Nanobody design against an archaeal MIP18 family-like domain-containing protein

The target was a MIP18 family-like domain-containing protein from Archaea, possibly a single domain of it: MSGGAMSEKKRRASLLQVASLLKAWPEPHGQNELNIKAVDLNDGLLRIAIEPSRSQCPCCLLDLAYLRTKLAKKKGIDNVHIEVMGVPAANRWTKSLNR

The starting binder was a nanobody (VHH): EVQLVESGGGVVQPGGSLRLSCAASGSISSSAFMAWYRQAPGKQRELVALIAPGGTTDSADSVKGRFTISRVNAKDTVYLQMNSLRPEDTALYYCYMADLGLPGSPDYWGQGTLVTVSS

Folding the sequences together gives this model.
Amino acid sequence: MSGGAMSEKKRRASLLQVASLLKAWPEPHGQNELNIKAVDLNDGLLRIAIEPSRSQCPCCLLDLAYLRTKLAKKKGIDNVHIEVMGVPAANRWTKSLNR
Amino acid sequence: EVQLVESGGGVVQPGGSLRLSCAASGSISSSAFMAWYRQAPGKQRELVALIAPGGTTDSADSVKGRFTISRVNAKDTVYLQMNSLRPEDTALYYCYMADLGLPGSPDYWGQGTLVTVSS
């Protein structure tokens, strides 16, 4: 395998793993739907933009923090940034999640 | 419930082009992960190209630079533009969709459209 092919193969594999995890996610909390606006992976940095269905939900914030932890353990992912959008406290959520 | 229908397959000469379309019977969610897979006779199904929510794409090394995935949400359609076709691209091509924002929903597959590249 060439180095370039190996790098891009890892990105595709990592994106598929992310898709699988997101598809199976909030099953423990089954009542909230994620509105996923963007998923991107570049140079090991996974960026996910999410618009929560509820504007003030402490358990939704904890759930996203746990999600970030799980994503960060996937092969090919070095860092995870979850951008929260579309709610009044979006900036505060984003800052709290990505510490 | 979503039903995916592929079209645009056919017989082309090497170096030719085809555009595959995948029409969804229902609305494609903005949280939908979409992909094209292919399966040649006697081979395992393989990923050709993917498009993530927000428009991020990637494609298999064997088709990079030649195939482009795109989506038009207003038409509930995903496309695969195939250029510089080679005999090894001969396969049954499948459209795939998973809604990343709806946990527990099924994965959706089309029935496939055949692409044959021969002189």
């Amino acid at each position: 395998m060439s180095g370039g092919a190996m790098s891009e193969k890892k990105r595709r594999a990592s994106l598929l793993q992310v898709a699988s995890l997101l598809k199976a996610w909030p099953e423990p909390h089954g009542q909230n739907e994620l509105n996923i606006k963007a998923v991107d992976l570049n140079d090991g940095l996974l960026r996910i933009a999410i618009e929560p269905s509820r504007s003030q939900c402490p358990c939704c914030l904890l759930d996203l923090a746990y999600l970030r932890t799980k994503l960060a353990k996937k092969k090919g992912i070095d860092n995870v940034h979850i951008e929260v959008m579309g709610v009044p406290a979006a900036n505060r959520w984003t800052k709290s999640l990505n510490r | 419930e979503v039903q995916l229908v592929e079209s645009g397959g056919g017989v082309v000469q090497p170096g030719g082009s085809l555009r595959l379309s995948c029409a969804a019977s229902g609305s494609i969610s903005s949280s939908a992960f979409m992909a094209w897979y292919r399966q040649a006779p006697g081979k395992q199904r393989e990923l050709v190209a993917l498009i993530a929510p927000g428009g991020t794409t990637d494609s298999a090394d064997s088709v990079k630079g030649r195939f482009t995935i795109s989506r038009v949400n207003a038409k509930d359609t995903v496309y695969l533009q195939m250029n510089s076709l080679r005999p090894e691209d001969t396969a049954l091509y499948y459209c795939y969709m998973a809604d990343l924002g709806l946990p527990g929903s099924p994965d959706y597959w089309g029935q496939g459209t055949l692409v044959t590249v021969s002189s």

All structures and outcomes here were computed, and none was checked by experiment. Residues are numbered sequentially along each chain, not by an antibody scheme.

The starting design lay across a helical face of the target and the neighbouring strand. Its CDR1 and CDR2 met the strand around target Ile36 to Asp40, while binder Phe33, Leu50 and Leu100 covered target Leu15, Leu16 and Ala19 on the helix. At one end, binder Asp58, Asp61 and Lys64 formed salt bridges with target Arg11, Arg12 and Glu8, respectively. At the other, CDR3 reached target Lys23, Trp25 and Pro26. This design served as the first lead.

Trial 1 made the replacement L50I in CDR2, where the leucine rested against target Leu15. The variant ranked far worse and was dropped. It could not be placed reliably on the target, so there were no new contacts to inspect. Isoleucine is similarly hydrophobic but branches closer to the backbone, which suggested a problem of shape.

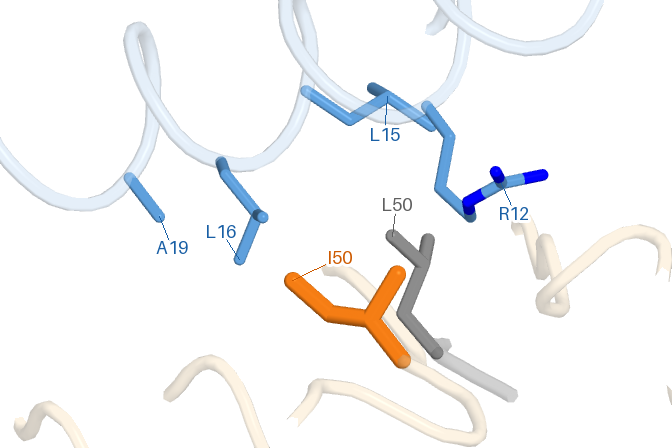
L50I with target Arg12, Leu15, Leu16 and Ala19, showing the old side chain in gray, the new one in orange and target residues in blue. These views use one predicted model apiece and draw its polar contacts as dashes; the description keeps to bonds found in a majority of the models.

Trial 2 tested A52F in CDR2, where the alanine only grazed target Val39. This design was predicted to bind better and became the current lead. The new ring lay against target Leu15, Ala19 and Val39, probably filling hydrophobic space between helix and strand that a methyl group left empty. Binder Leu50 also gained target Leu16, and binder Leu100 and Asp107 settled against target Lys23, while binder Pro53 lost its packing with target Val39.

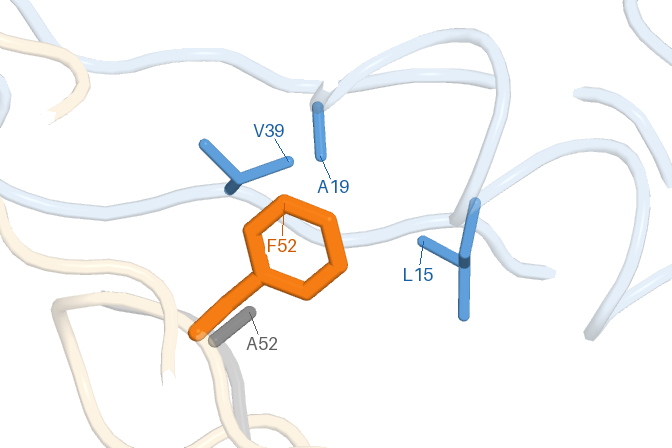
A52F with target Leu15, Ala19 and Val39.

Trial 3 combined T56W/P106Q. In CDR2, Thr56 had hydrogen-bonded to target Asp40 and the backbone of Val39, while Pro106 in CDR3 had just brushed target Lys23. By the model, the pair was far less likely to bind, and it was set aside. Trp56 lay against target Leu15, Asp40 and Leu41 without those hydrogen bonds, and Gln106 remained peripheral. Binder Thr57 lost its backbone bond to target Arg11. The bulky indole may have displaced CDR2, or losing proline may have loosened CDR3.

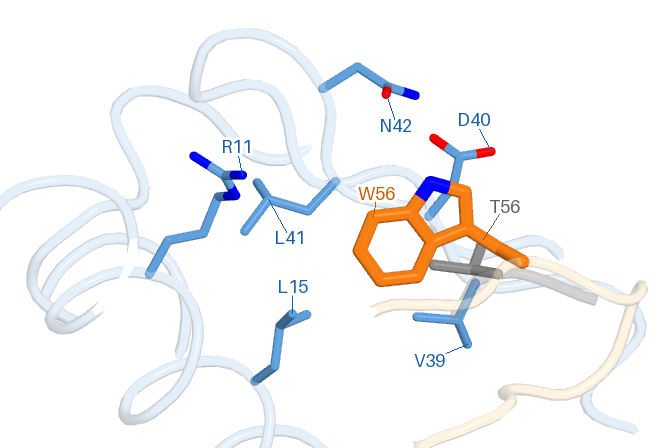
T56W with target Arg11, Leu15, Val39, Asp40 and Leu41.

Trial 4 introduced S31R/L50I. Ser31 in CDR1 had touched target Ile36 and hydrogen-bonded to its backbone, and binder Leu50 had covered target Leu15 and Leu16. The variant ranked far below the current lead. Arg31 still touched Ile36 but made no hydrogen bond, and the new isoleucine reached only Leu15. Binder Gly104 also lost a backbone bond to target Lys23. Given trial 1, L50I could have accounted for the drop, leaving the arginine's effect uncertain.

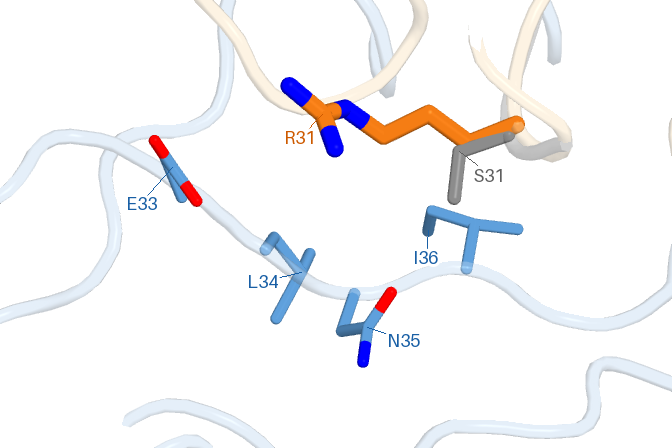
S31R with target Glu33, Leu34, Asn35 and Ile36.

Trial 5 made T56S, removing a methyl group from the threonine that bonded to target Val39 and Asp40. The ranking was essentially unchanged, and the lead kept threonine. Ser56 hydrogen-bonded to target Asp40 and Arg11, and binder Phe33 lost contact with target Leu16. The hydroxyl had apparently exchanged one partner for another at little cost.

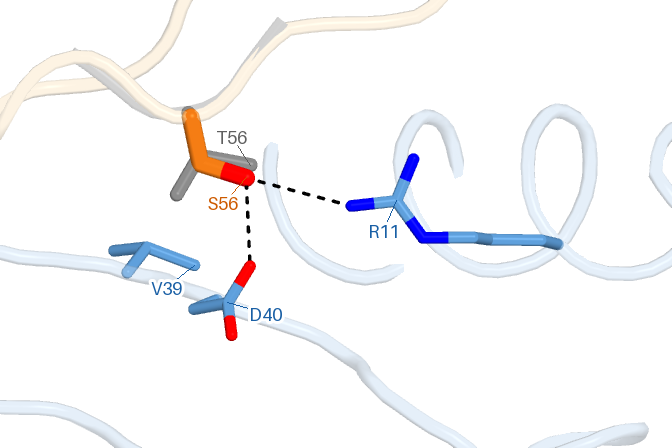
T56S with target Arg11, Val39 and Asp40.

Trial 6 tested D107L in CDR3, where the aspartate lay against target Lys23 and formed a salt bridge with it. The replacement was predicted to destabilize the complex severely and was discarded. No dependable binding arrangement emerged. Leucine cannot pair with a lysine's charge, so loss of the salt bridge was the likely cause.

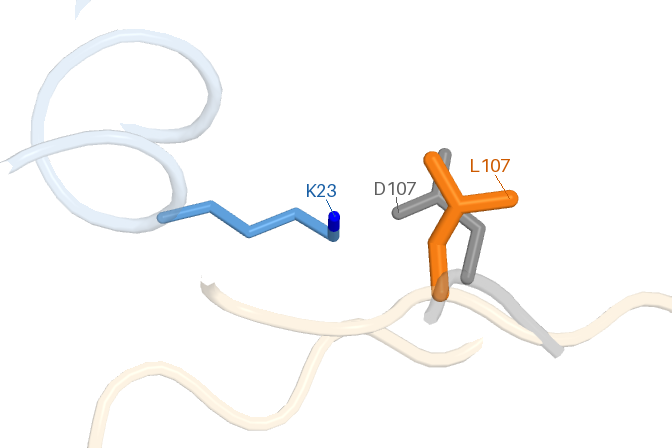
D107L laid onto the earlier design's pose, with target Lys23.

Trial 7 made S59Q in CDR2, at a serine whose backbone hydrogen-bonded to target Arg12. Predicted binding stayed about the same, and the lead was retained. Gln59 made the same bond, while binder Asp61 gained target Lys9 and binder Phe33 lost target Leu16. A contact made through the main chain probably depended little on the side chain.

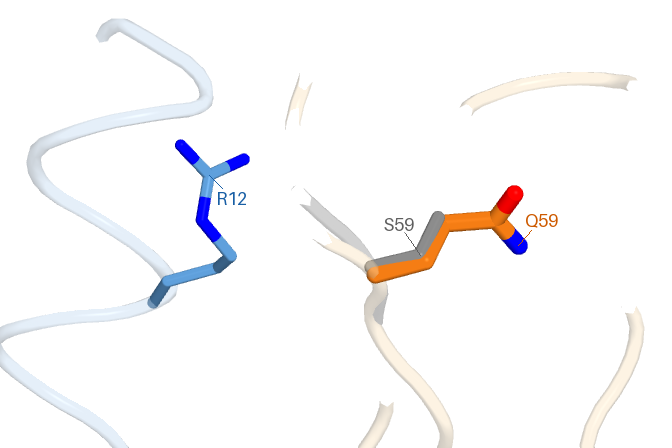
S59Q with target Arg12.

Trial 8 tested T56M, again at the threonine bonded to target Val39 and Asp40. The variant ranked about level with the current lead and was not adopted. Met56 lay along target Leu15, Val39 and Asp40, and binder Thr57 lost its bond to target Arg11. Added nonpolar contact may have offset the missing hydrogen bonds. This also suggested that losing those bonds was not enough to explain trial 3.

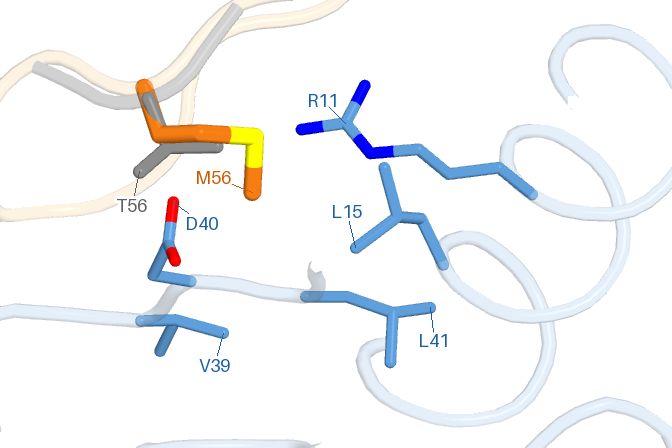
T56M with target Arg11, Leu15, Val39, Asp40 and Leu41.

Trial 9 made F52N, replacing the ring that sat among target Leu15, Ala19 and Val39. The model judged this variant much less likely to bind, so Phe52 stayed. No convincing placement was found. A small polar amide was presumably a poor match for this hydrophobic patch, in agreement with trial 2.

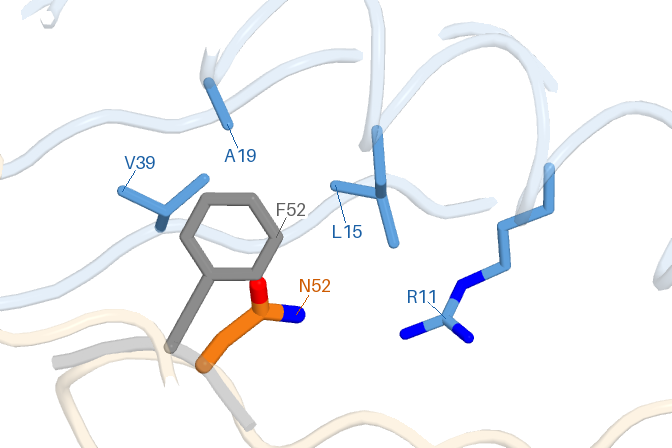
F52N with target Arg11, Leu15, Ala19 and Val39.

Trial 10 tested G101F in CDR3, where the glycine shared a backbone hydrogen bond with target Leu34. The replacement was predicted to stabilize the complex, and the current lead became A52F/G101F. The backbone of Phe101 bonded to target Leu22 instead, and the residue nestled among target Leu22, Trp25, Glu27, Leu34, Ile36, Ile50 and Leu67. Filling this largely hydrophobic pocket probably outweighed the loss of the bond between binder Gly104 and target Lys23. Binder Leu100 traded target Ala19 for Ile36, and binder Phe52 gained target Val18.

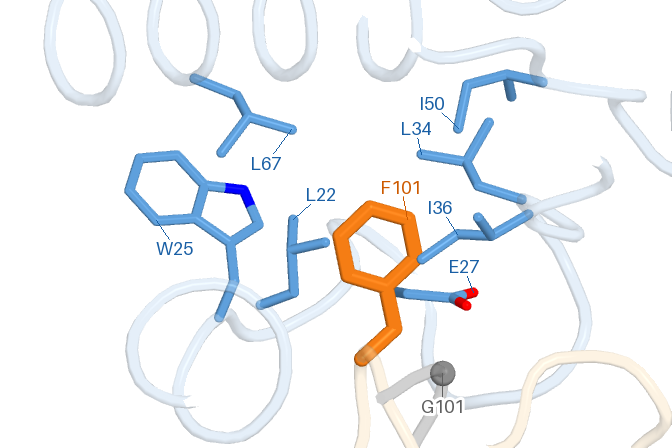
G101F, with the old binder laid onto the new pose, among target Leu22, Trp25, Glu27, Leu34, Ile36, Ile50 and Leu67.

Trial 11 made G54W in CDR2, where the glycine shared a backbone hydrogen bond with target Lys37. It ranked far worse and was dropped. The model did not settle on a trustworthy complex. There may have been no room for an indole so near the target strand, or the turn may have needed a backbone shape that glycine adopts easily.

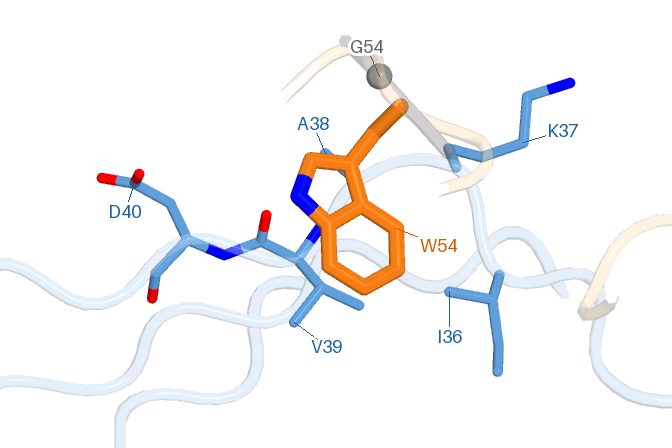
G54W laid onto the earlier design's pose, with target Ile36 through Asp40.

Trial 12 combined S31N/D58S. Binder Ser31 had hydrogen-bonded to the backbone of target Ile36. Asp58 in CDR2 had formed a salt bridge with target Arg11, touched Arg12 and bonded to its backbone. The pair ranked better, and both replacements joined the current lead. Asn31 bonded to the backbones of both target Leu34 and Ile36, while Ser58 bonded to target Glu8 and still touched Arg12. Binder Pro53 and Gly54 lost their backbone bonds to the strand, and binder Lys64 lost its salt bridge with target Glu8. The amide may have gripped the strand better, or a neutral serine may have suited the nearby glutamate, but neither was tested alone.

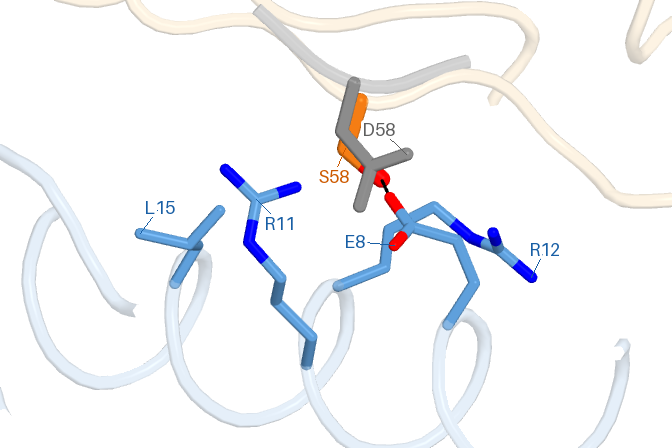
D58S with target Glu8, Arg11, Arg12 and Leu15.

Trial 13 tested F33Q in CDR1, where the ring rested on target Ala19. The design was predicted to bind far worse and was not kept. The nanobody took up a different position, with Gln33 hydrogen-bonded to target Glu83. Although its direct contact was modest, the phenylalanine had probably helped hold the hydrophobic centre of the interface together.

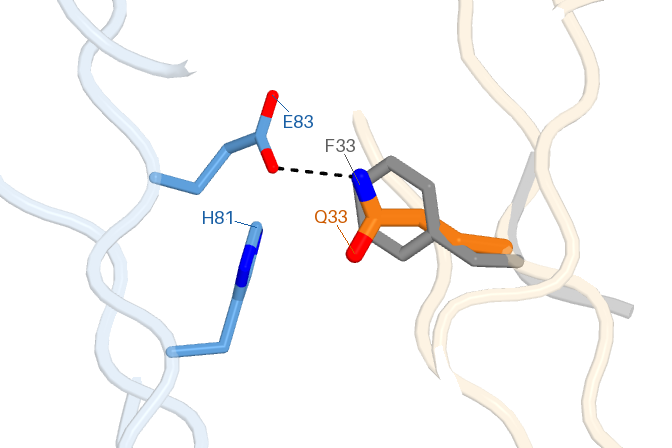
F33Q, with the old binder laid onto the new pose, near target His81 and Glu83.

Trial 14 made S59G, removing the side chain from the serine whose backbone bonded to target Arg12. The ranking hardly moved, and serine stayed in the lead. Gly59 preserved the bond. Together with trial 7, this suggested that the main chain did the work here.

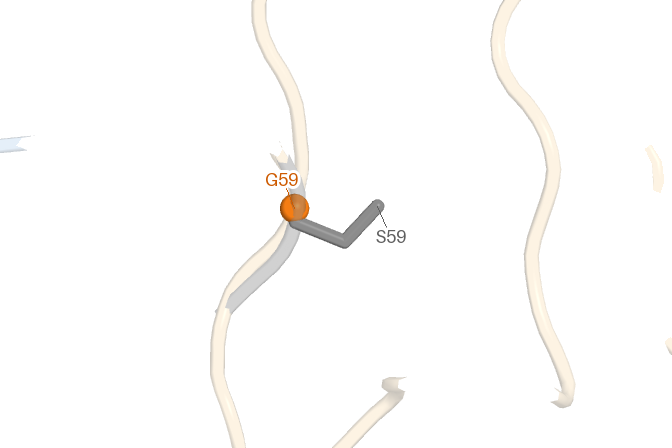
S59G, with no target residue close enough to be drawn.

Trial 15 introduced L50V/P103T. Binder Leu50 had touched target Leu16, and Pro103 in CDR3 had lain against target Ala24, Trp25 and Pro26. A large destabilization was predicted, and the lead stood. Val50 scarcely reached Leu16, and Thr103 exchanged the proline's packing for hydrogen bonds to the backbones of target Ala24 and Trp25. Binder Ser105 lost its bond to target Lys23. Valine branches near the backbone as isoleucine does, so it may have shared the same drawback, but losing the rigid proline could also have contributed.

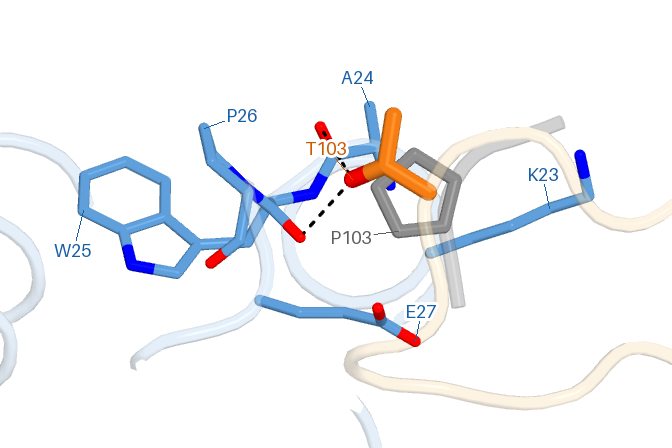
P103T with target Lys23 through Glu27.

Trial 16 combined N31Q/A98Y. Binder Asn31 had bonded to the backbones of target Leu34 and Ile36, and Ala98 in CDR3 had sat against target Lys23. By the model, binding became far less likely, and neither replacement was kept. The predicted placement was too uncertain to show why. A longer amide might have overshot the strand, or tyrosine might have crowded the lysine.

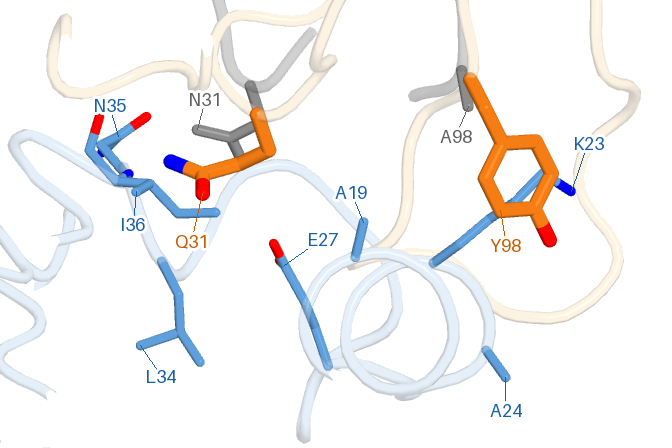
N31Q/A98Y laid onto the earlier design's pose, with target residues including Ala19, Lys23, Leu34 and Ile36.

Trial 17 tested S58Y/L102E. Binder Ser58 had bonded to target Glu8 and touched Arg12, while Leu102 in CDR3 had only skimmed target Leu22, Lys23 and Trp25. This pair ranked much worse and was discarded. No reliable complex was obtained, leaving the cause unresolved. Added bulk against the helix and a new charge beside the hydrophobic pocket were both plausible.

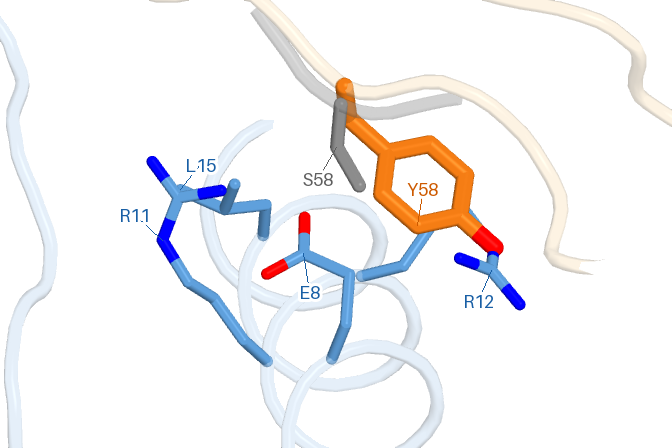
S58Y laid onto the earlier design's pose, with target Glu8, Arg11, Arg12 and Leu15.

Trial 18 made L100P/F101E in CDR3. Leu100 had contacted target Ala19, Leu22, Lys23 and Ile36, and Phe101 had occupied the pocket around target Leu22, Trp25 and Leu34. Predicted binding was far worse, and the lead was unchanged. The nanobody moved elsewhere, with Pro100 against target His81 and Glu101 against target Leu45. Burying a carboxylate in the pocket would probably have been costly, and proline may have distorted the loop, though the two effects were not separated.

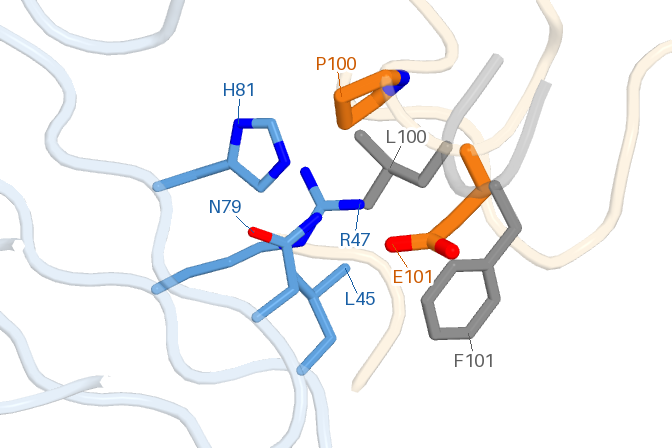
L100P/F101E, with the old binder laid onto the new pose, near target Leu45, Arg47, Asn79 and His81.

The best design came from trial 12 and carried S31N/A52F/D58S/G101F. It ranked far better than the start, and its interface was predicted with confidence. Its sequence was: EVQLVESGGGVVQPGGSLRLSCAASGSISSNAFMAWYRQAPGKQRELVALIFPGGTTSSADSVKGRFTISRVNAKDTVYLQMNSLRPEDTALYYCYMADLFLPGSPDYWGQGTLVTVSS

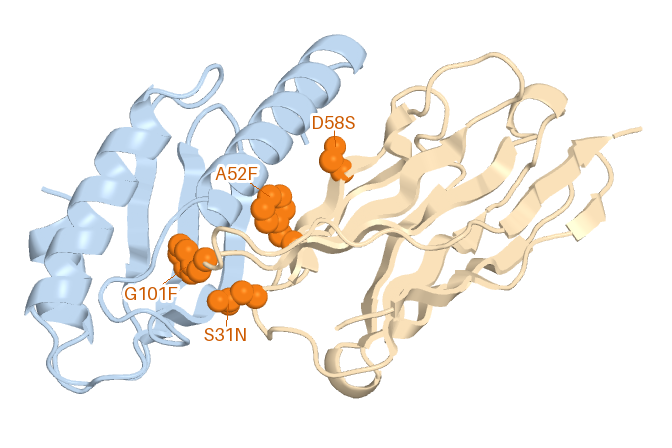
The whole final complex, with the target in pale blue, the binder in pale orange and side chains that differ from the start as orange spheres.

Against this target, the predictions favored a hydrophobic centre with two aromatic anchors, each supported by a single replacement. Binder Phe52 spanned target Leu15, Val18, Ala19 and Val39, and binder Phe101 filled the pocket lined by target Leu22, Trp25, Leu34, Ile36, Ile50 and Leu67. They also favored keeping binder Phe33 and Leu50 against the helix. Binder Ala98, Leu100 and Pro103 added nonpolar contact, though each was only changed as part of a pair.

Around that centre, the model preferred an acidic residue at binder position 107 to meet target Lys23, and glycine at 54 beside the strand. Asparagine at 31 and serine at 58 were favored together, bonding to the target's strand backbone and Glu8. Binder position 56 accepted threonine, serine or methionine, and position 59 accepted serine, glutamine or glycine.

The predictions argued against polar amides at binder positions 33 and 52, branching near the backbone at 50, a bulky ring at 54 and loss of the charge at 107. With less certainty, since the evidence came from paired replacements, they also discouraged longer side chains at 31, large aromatics at 56, 58 and 98, and acidic residues at 101 and 102.